# Editing a minibinder against a DUF4377 domain-containing protein

The target is a DUF4377 domain-containing protein from Pseudomaricurvus sp. HS19.

Target sequence: MPEKTIPERTVTDNIMEVTVGPARVDCVGVGPMKCLVVDGKTFYQKIDGFTFEEGFDYRLKIRQVQVYTAETAPADAGLYRYQLVELISKTPAAE

Starting binder sequence: GPYYILERIETVEGGDLRLDLIIYRPDTDDPDDRHVIVKVRTADGDVYLLYAVKDDDGNWELHPRDLVDIEPIEDEILEVVENFDFDQ

Every structure here, and every verdict on how an edit affects binding, is computed rather than measured.

## Design 1

Changing R to I at binder position 65 improves the modelled interface. The loop arginine makes a backbone hydrogen bond to target Q45, whereas isoleucine rests against that residue, and binder D66 gains a hydrogen bond to the backbone of target L79. A compact nonpolar side chain seems to suit this spot, and the edit is kept.

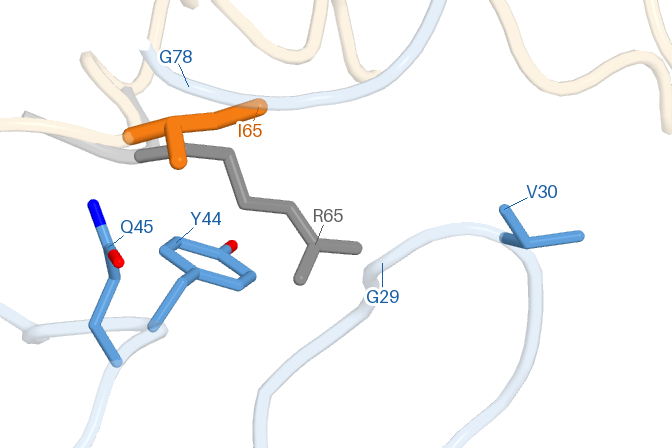
R to I at position 65, with the old side chain gray, the new one orange and target residues, including Y44, Q45 and G78, blue. Only one of the repeated predictions is pictured each time, with dashes for its possible hydrogen bonds; the description keeps to bonds found in a majority of the models.

## Design 2

Y to Q at position 51, with L to W at position 67, gives a poorer predicted binder. Beforehand, Y51 on strand 4 touches target G29 and Y44, while loop residue L67 nestles among target M16, V38, F43 and Y82. The variant cannot be placed reliably. Tryptophan may overfill that hydrophobic pocket, but either edit could be responsible, and both are dropped.

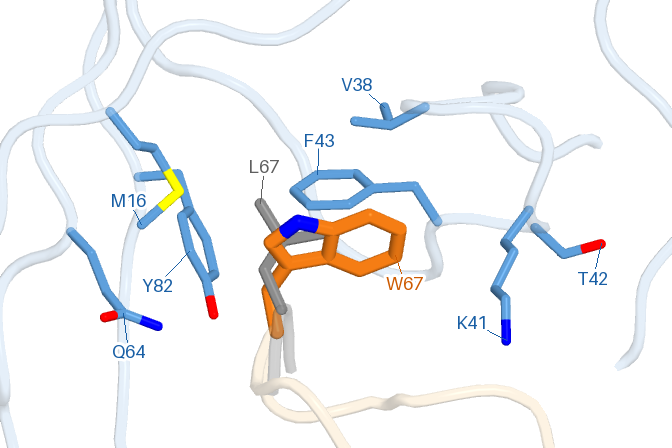
L to W at position 67, with target M16, V38, F43 and Y82.

## Design 3

I to L at position 65 leaves predicted binding about the same. Leucine trades packing against target Q45 for a backbone hydrogen bond to it. The site appears to accept either isomer, and the best design so far retains isoleucine.

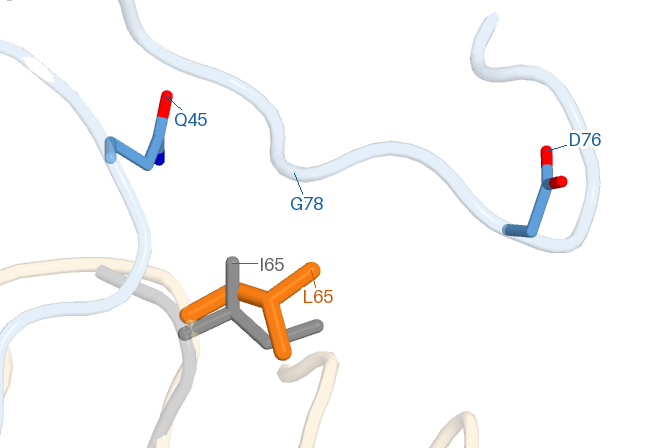
I to L at position 65, beside target Q45, D76 and G78.

## Design 4

With Y to D at position 4, L to M at position 49 and Y to F at position 51, the modelled interface improves. On strand 1, residue 4 keeps target V30 but loses G31. On strand 4, residue 49 shifts from target D76 and A77 to G78 and L79, while F51 still meets target G29 and Y44, suggesting that the hydroxyl is dispensable. All three edits carry forward, their separate effects unresolved.

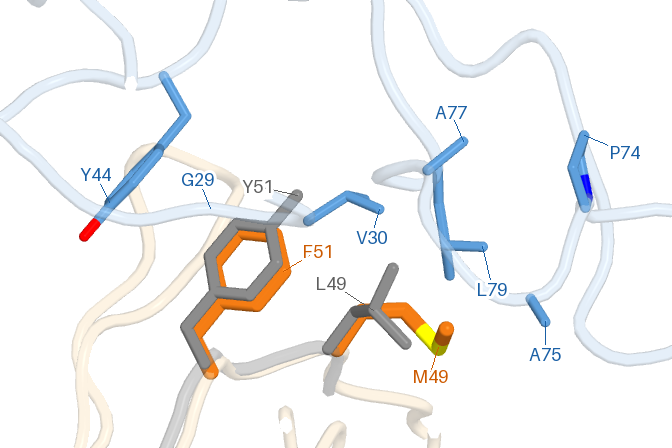
Y to F at position 51 and L to M at position 49, near target G29, Y44, A77 and L79.

## Design 5

D to N at position 66 and L to V at position 67 make a far poorer predicted binder. In the best design so far, loop residue D66 hydrogen-bonds to target Q45 and Y82 and to the backbone of L79 and Y80. The variant has no dependable placement. Neutralising the aspartate may disturb this network, or valine may be too short for the pocket. Neither edit is kept.

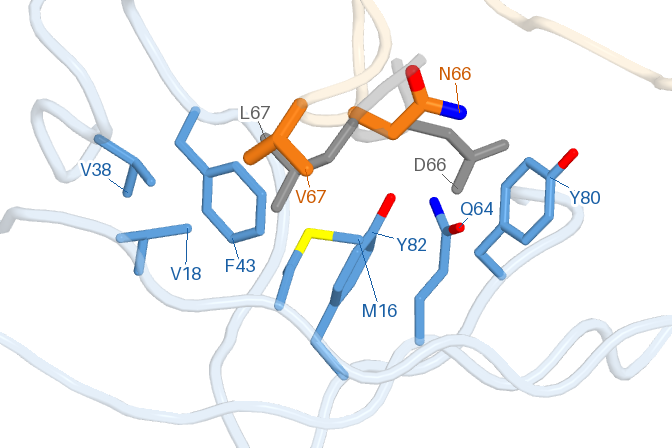
L to V at position 67 and D to N at position 66, with target M16, F43, Y80 and Y82.

## Design 6

The modelled interface deteriorates with I to V at position 37 and F to W at position 51. On strand 3, valine preserves isoleucine's contact with target D76. Tryptophan adds target V30 and D76 to the neighbours of residue 51, but binder H35 loses V30, so the larger ring may crowd this area. Both edits are discarded.

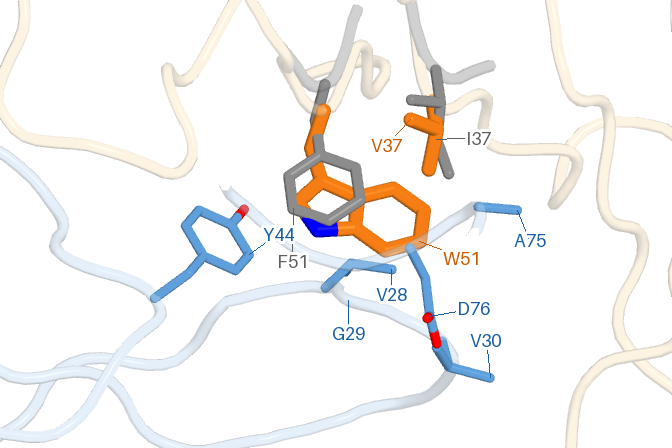
F to W at position 51 and I to V at position 37, near target G29, V30, Y44 and D76.

## Design 7

I to A at position 37 and H to K at position 63 yield a better predicted binder. Residue 37 still touches target D76, and residue 63, on strand 5, still lies against target Y44. Elsewhere, binder Y24 gains a hydrogen bond to target D76 and binder M49 reaches target A77, although binder D66 loses its bond to target Y82. Alanine may let the target loop settle closer, but neither edit is tested alone. Both are retained.

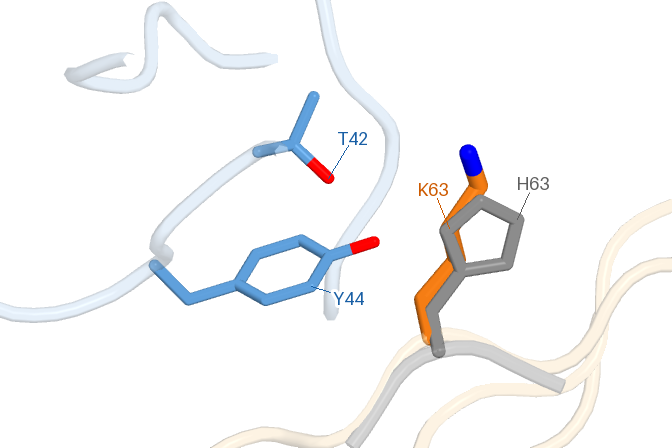
H to K at position 63, beside target T42 and Y44.

## Design 8

After P to S at position 31 and H to Y at position 35, the modelled interface improves. Binder loop residue 31 makes no lasting target contact in either form. On strand 3, tyrosine gives up histidine's hydrogen bonds to the backbone of target G29 and V30, but extends the packing from V28 and V30 to G31 and P32. That broader cover is a plausible cause, though the edits arrive, and carry forward, together.

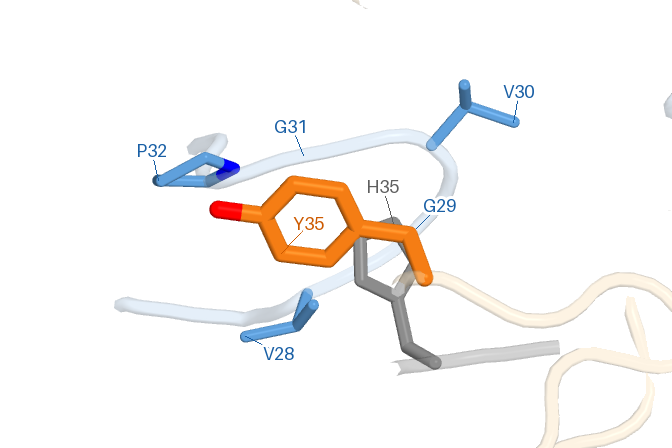
H to Y at position 35, along target V28 through P32.

## Design 9

D to N at position 30 produces a much poorer predicted binder. Neither side chain in this binder loop engages the target consistently, so the contacts do not explain the result. Aspartate stays.

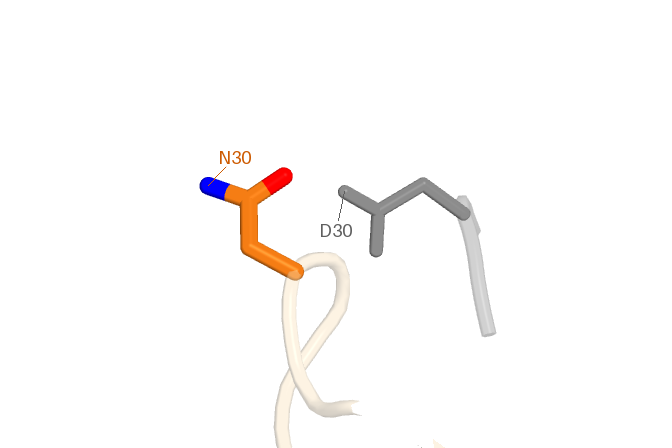
D to N at position 30, with the old binder laid onto the new pose and no target residue near enough to draw.

## Design 10

R to K at position 41, M to I at position 49 and L to V at position 67 make the modelled interface deteriorate sharply. Beforehand, R41 on strand 3 only grazes target A70, M49 lies along target A75 and A77 to L79, and L67 fills its pocket. The variant's position is uncertain. Valine at 67 recurs from design 5, which makes it a suspect without clearing the other edits. All are dropped.

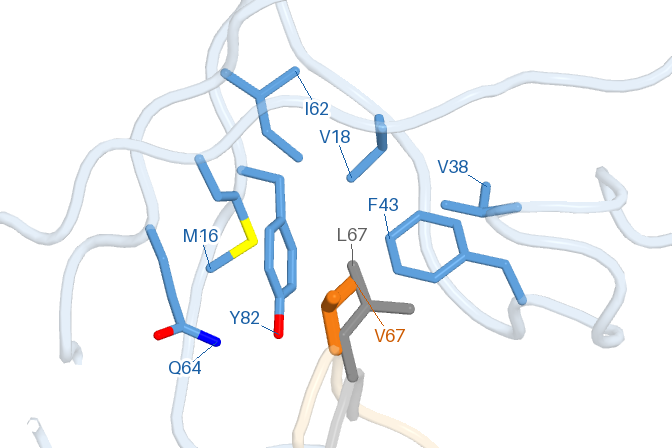
L to V at position 67, among target M16, V38, F43 and Y82.

## Design 11

A far poorer predicted binder results from Y to H at position 24 and K to I at position 63. In the best design so far, Y24 on strand 2 touches target V30, and K63 touches target Y44. No trustworthy arrangement emerges for the variant, so the cause remains open. Neither edit is adopted.

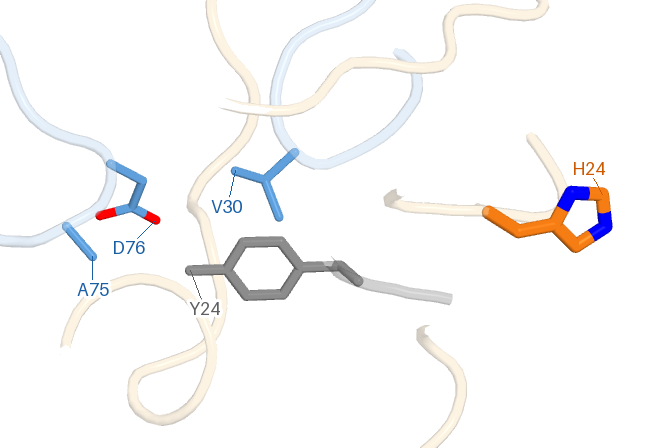
Y to H at position 24, with the variant laid onto the earlier design's pose near target V30, A75 and D76.

## Design 12

With K to R at position 63 and L to E at position 67, the modelled interface deteriorates greatly. Arginine maintains contact with target Y44. Glutamate keeps leucine's backbone hydrogen bonds to target Q64 and Y82, but loses V38 and F43 and sits near the negatively charged target D39. Lost hydrophobic packing and charge repulsion are the likely costs, and the pair is rejected.

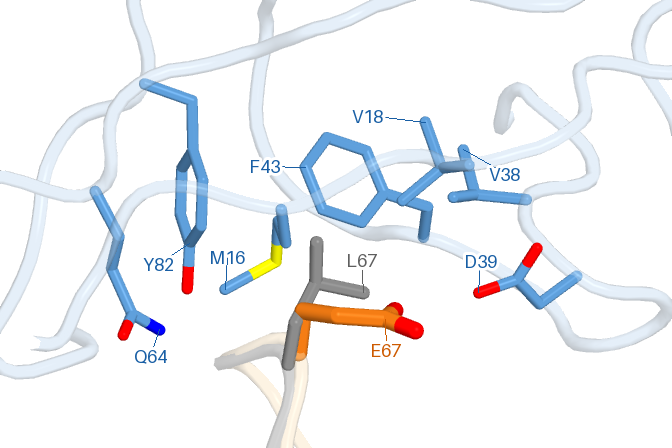
L to E at position 67, with target M16, V38, D39, F43 and Y82.

## Design 13

D to L at position 4, with Y to R at position 35, gives a poorer predicted binder. Leucine, like aspartate, touches target V30. Arginine holds target V28 and V30 but loses G31 and P32, perhaps because an aromatic ring lies better over glycine and proline. The best design so far is unchanged.

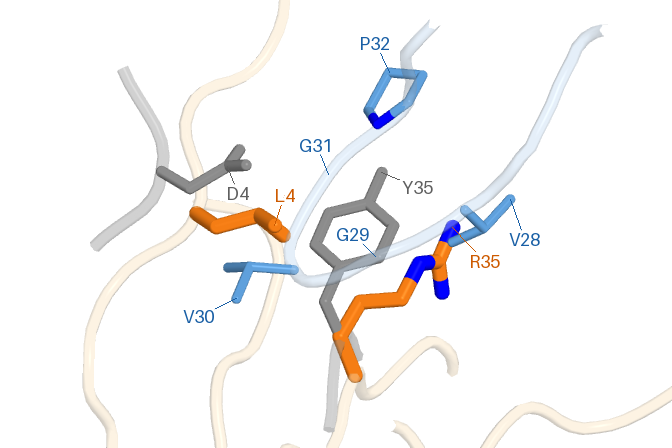
Y to R at position 35 and D to L at position 4, along target V28 through P32.

## Design 14

The modelled interface deteriorates markedly with Y to M at position 24 and L to F at position 67. Methionine retains target V30. Phenylalanine reaches target V18 and D39 but loses F43, while binder D66 loses its hydrogen bond to target Y82. The ring may displace the binder loop despite being hydrophobic. Both edits are set aside.

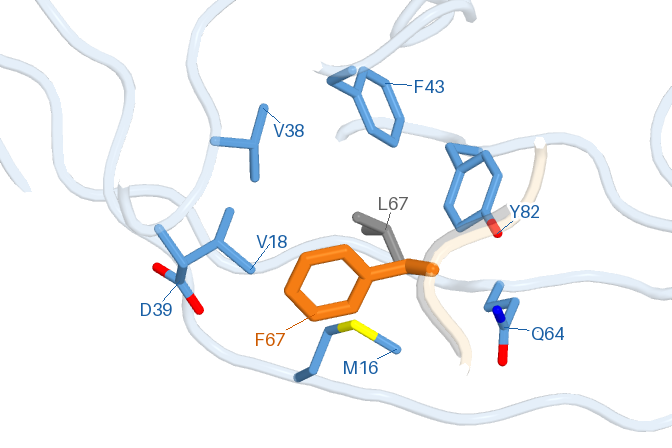
L to F at position 67, among target M16, V18, V38, D39 and F43.

## Design 15

V to I at position 53 and L to N at position 67 make a much poorer predicted binder. Residue 53, on strand 4, still meets target V28. Asparagine loses target M16 and V38 and the backbone hydrogen bond to Q64, and binder I65 lets go of target Q45. A small polar amide probably fills the pocket badly. Neither edit survives.

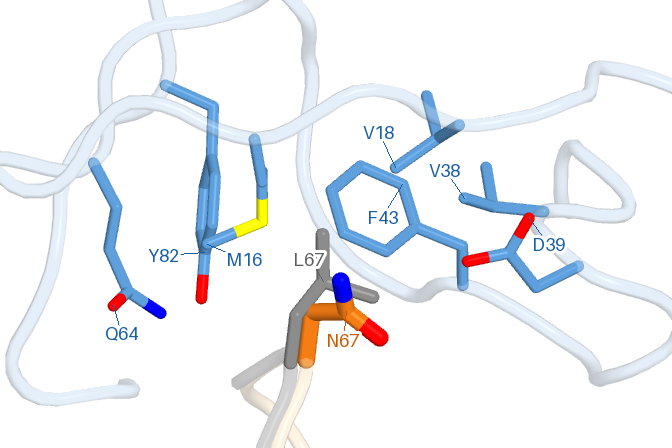
L to N at position 67, with target M16, V38, F43, Q64 and Y82.

## Design 16

On its own, F to W at position 51 causes the modelled interface to deteriorate severely. Phenylalanine at this stage sits between target G29, V30, Y44 and D76, whereas the variant cannot be positioned with confidence. Together with design 6, this suggests that the space is too tight for tryptophan. F51 remains.

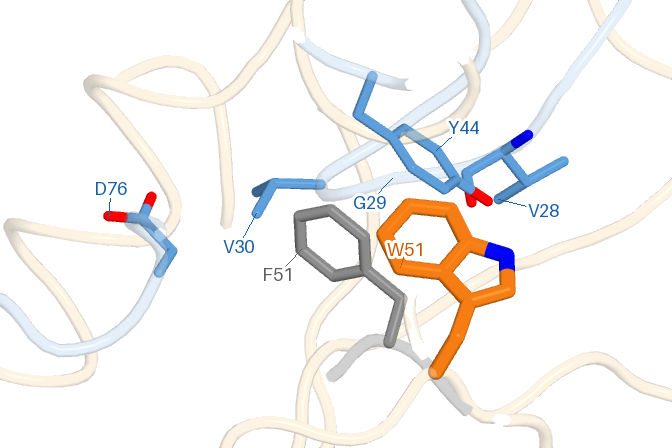
F to W at position 51, with the variant laid onto the earlier design's pose near target G29, V30, Y44 and D76.

## Design 17

Combining K to S at position 63 with I to H at position 65 gives a far poorer predicted binder. Serine no longer holds target Y44, presumably being too short. Histidine keeps the backbone hydrogen bond to target Q45, but its packing shifts from Q45 to D76. Binder Y24 and Y35 also lose target V30. Either edit may be at fault, and both are dropped.

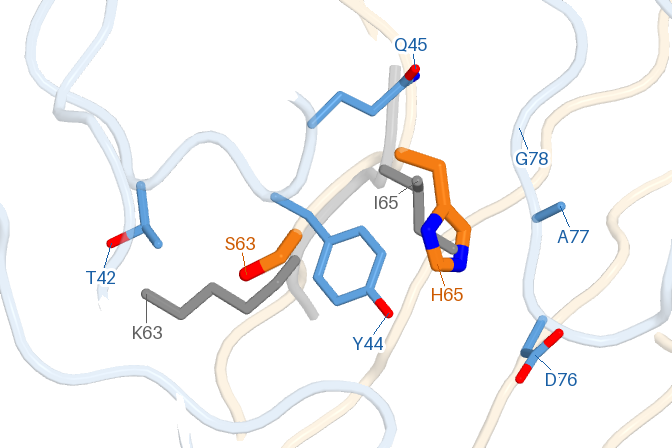
I to H at position 65 and K to S at position 63, near target Y44, Q45 and D76 through G78.

## Design 18

D to Y at position 4 improves the modelled interface. Restoring the starting tyrosine adds target G31 to the contact with V30, probably through the ring's greater reach. This suggests that design 4 gained despite its aspartate, although the surrounding sequence has since changed. The edit is kept.

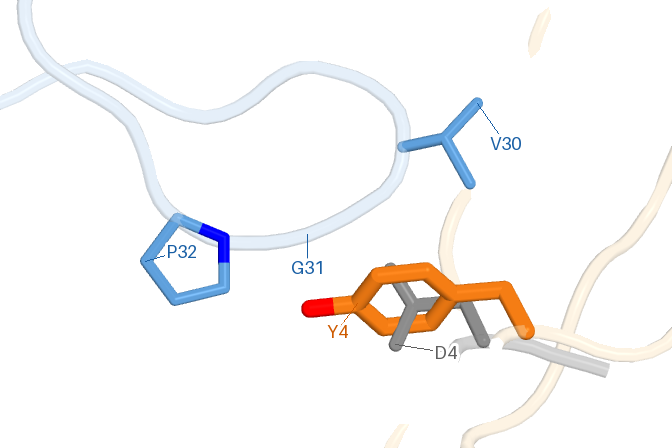
D to Y at position 4, beside target V30, G31 and P32.

## What the predictions favor

Design 18 is the best overall, a far better predicted binder than the start, with a confidently modelled interface. It differs from the starting binder by S31, Y35, A37, M49, F51, K63 and I65.

Final binder sequence: GPYYILERIETVEGGDLRLDLIIYRPDTDDSDDRYVAVKVRTADGDVYMLFAVKDDDGNWELKPIDLVDIEPIEDEILEVVENFDFDQ

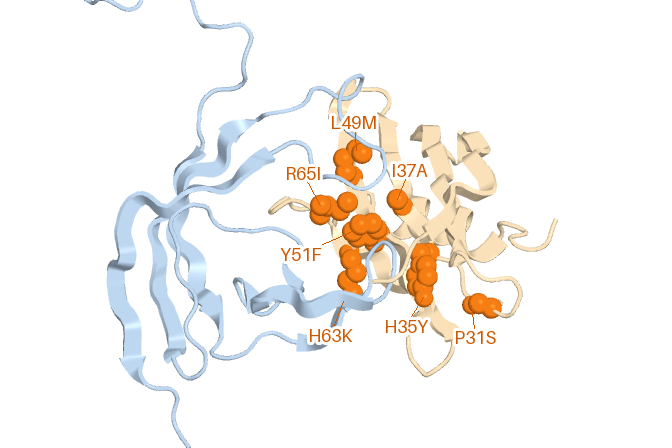
The final complex, with the target pale blue, the binder pale orange and side chains that differ from the start as orange spheres.

The predictions favor a binder loop with leucine at 67 in the pocket of target M16, V38, F43 and Y82, aspartate at 66 for hydrogen bonding, and isoleucine or leucine at 65 beside target Q45. They favor tyrosines at 4, 24 and 35 over the target stretch from V28 to P32, with phenylalanine at 51 and a long side chain such as lysine at 63 against target Y44. A small alanine at 37 and a flexible methionine at 49 appear to suit the target loop from A73 to L79. Many of these preferences rest on combined edits.

The clearest changes to avoid are tryptophan at 51 and asparagine at 30, each of which lowers predicted binding by itself. Replacing L67 is never tested alone, but every design with a smaller, larger, polar or charged residue there is a poorer predicted binder.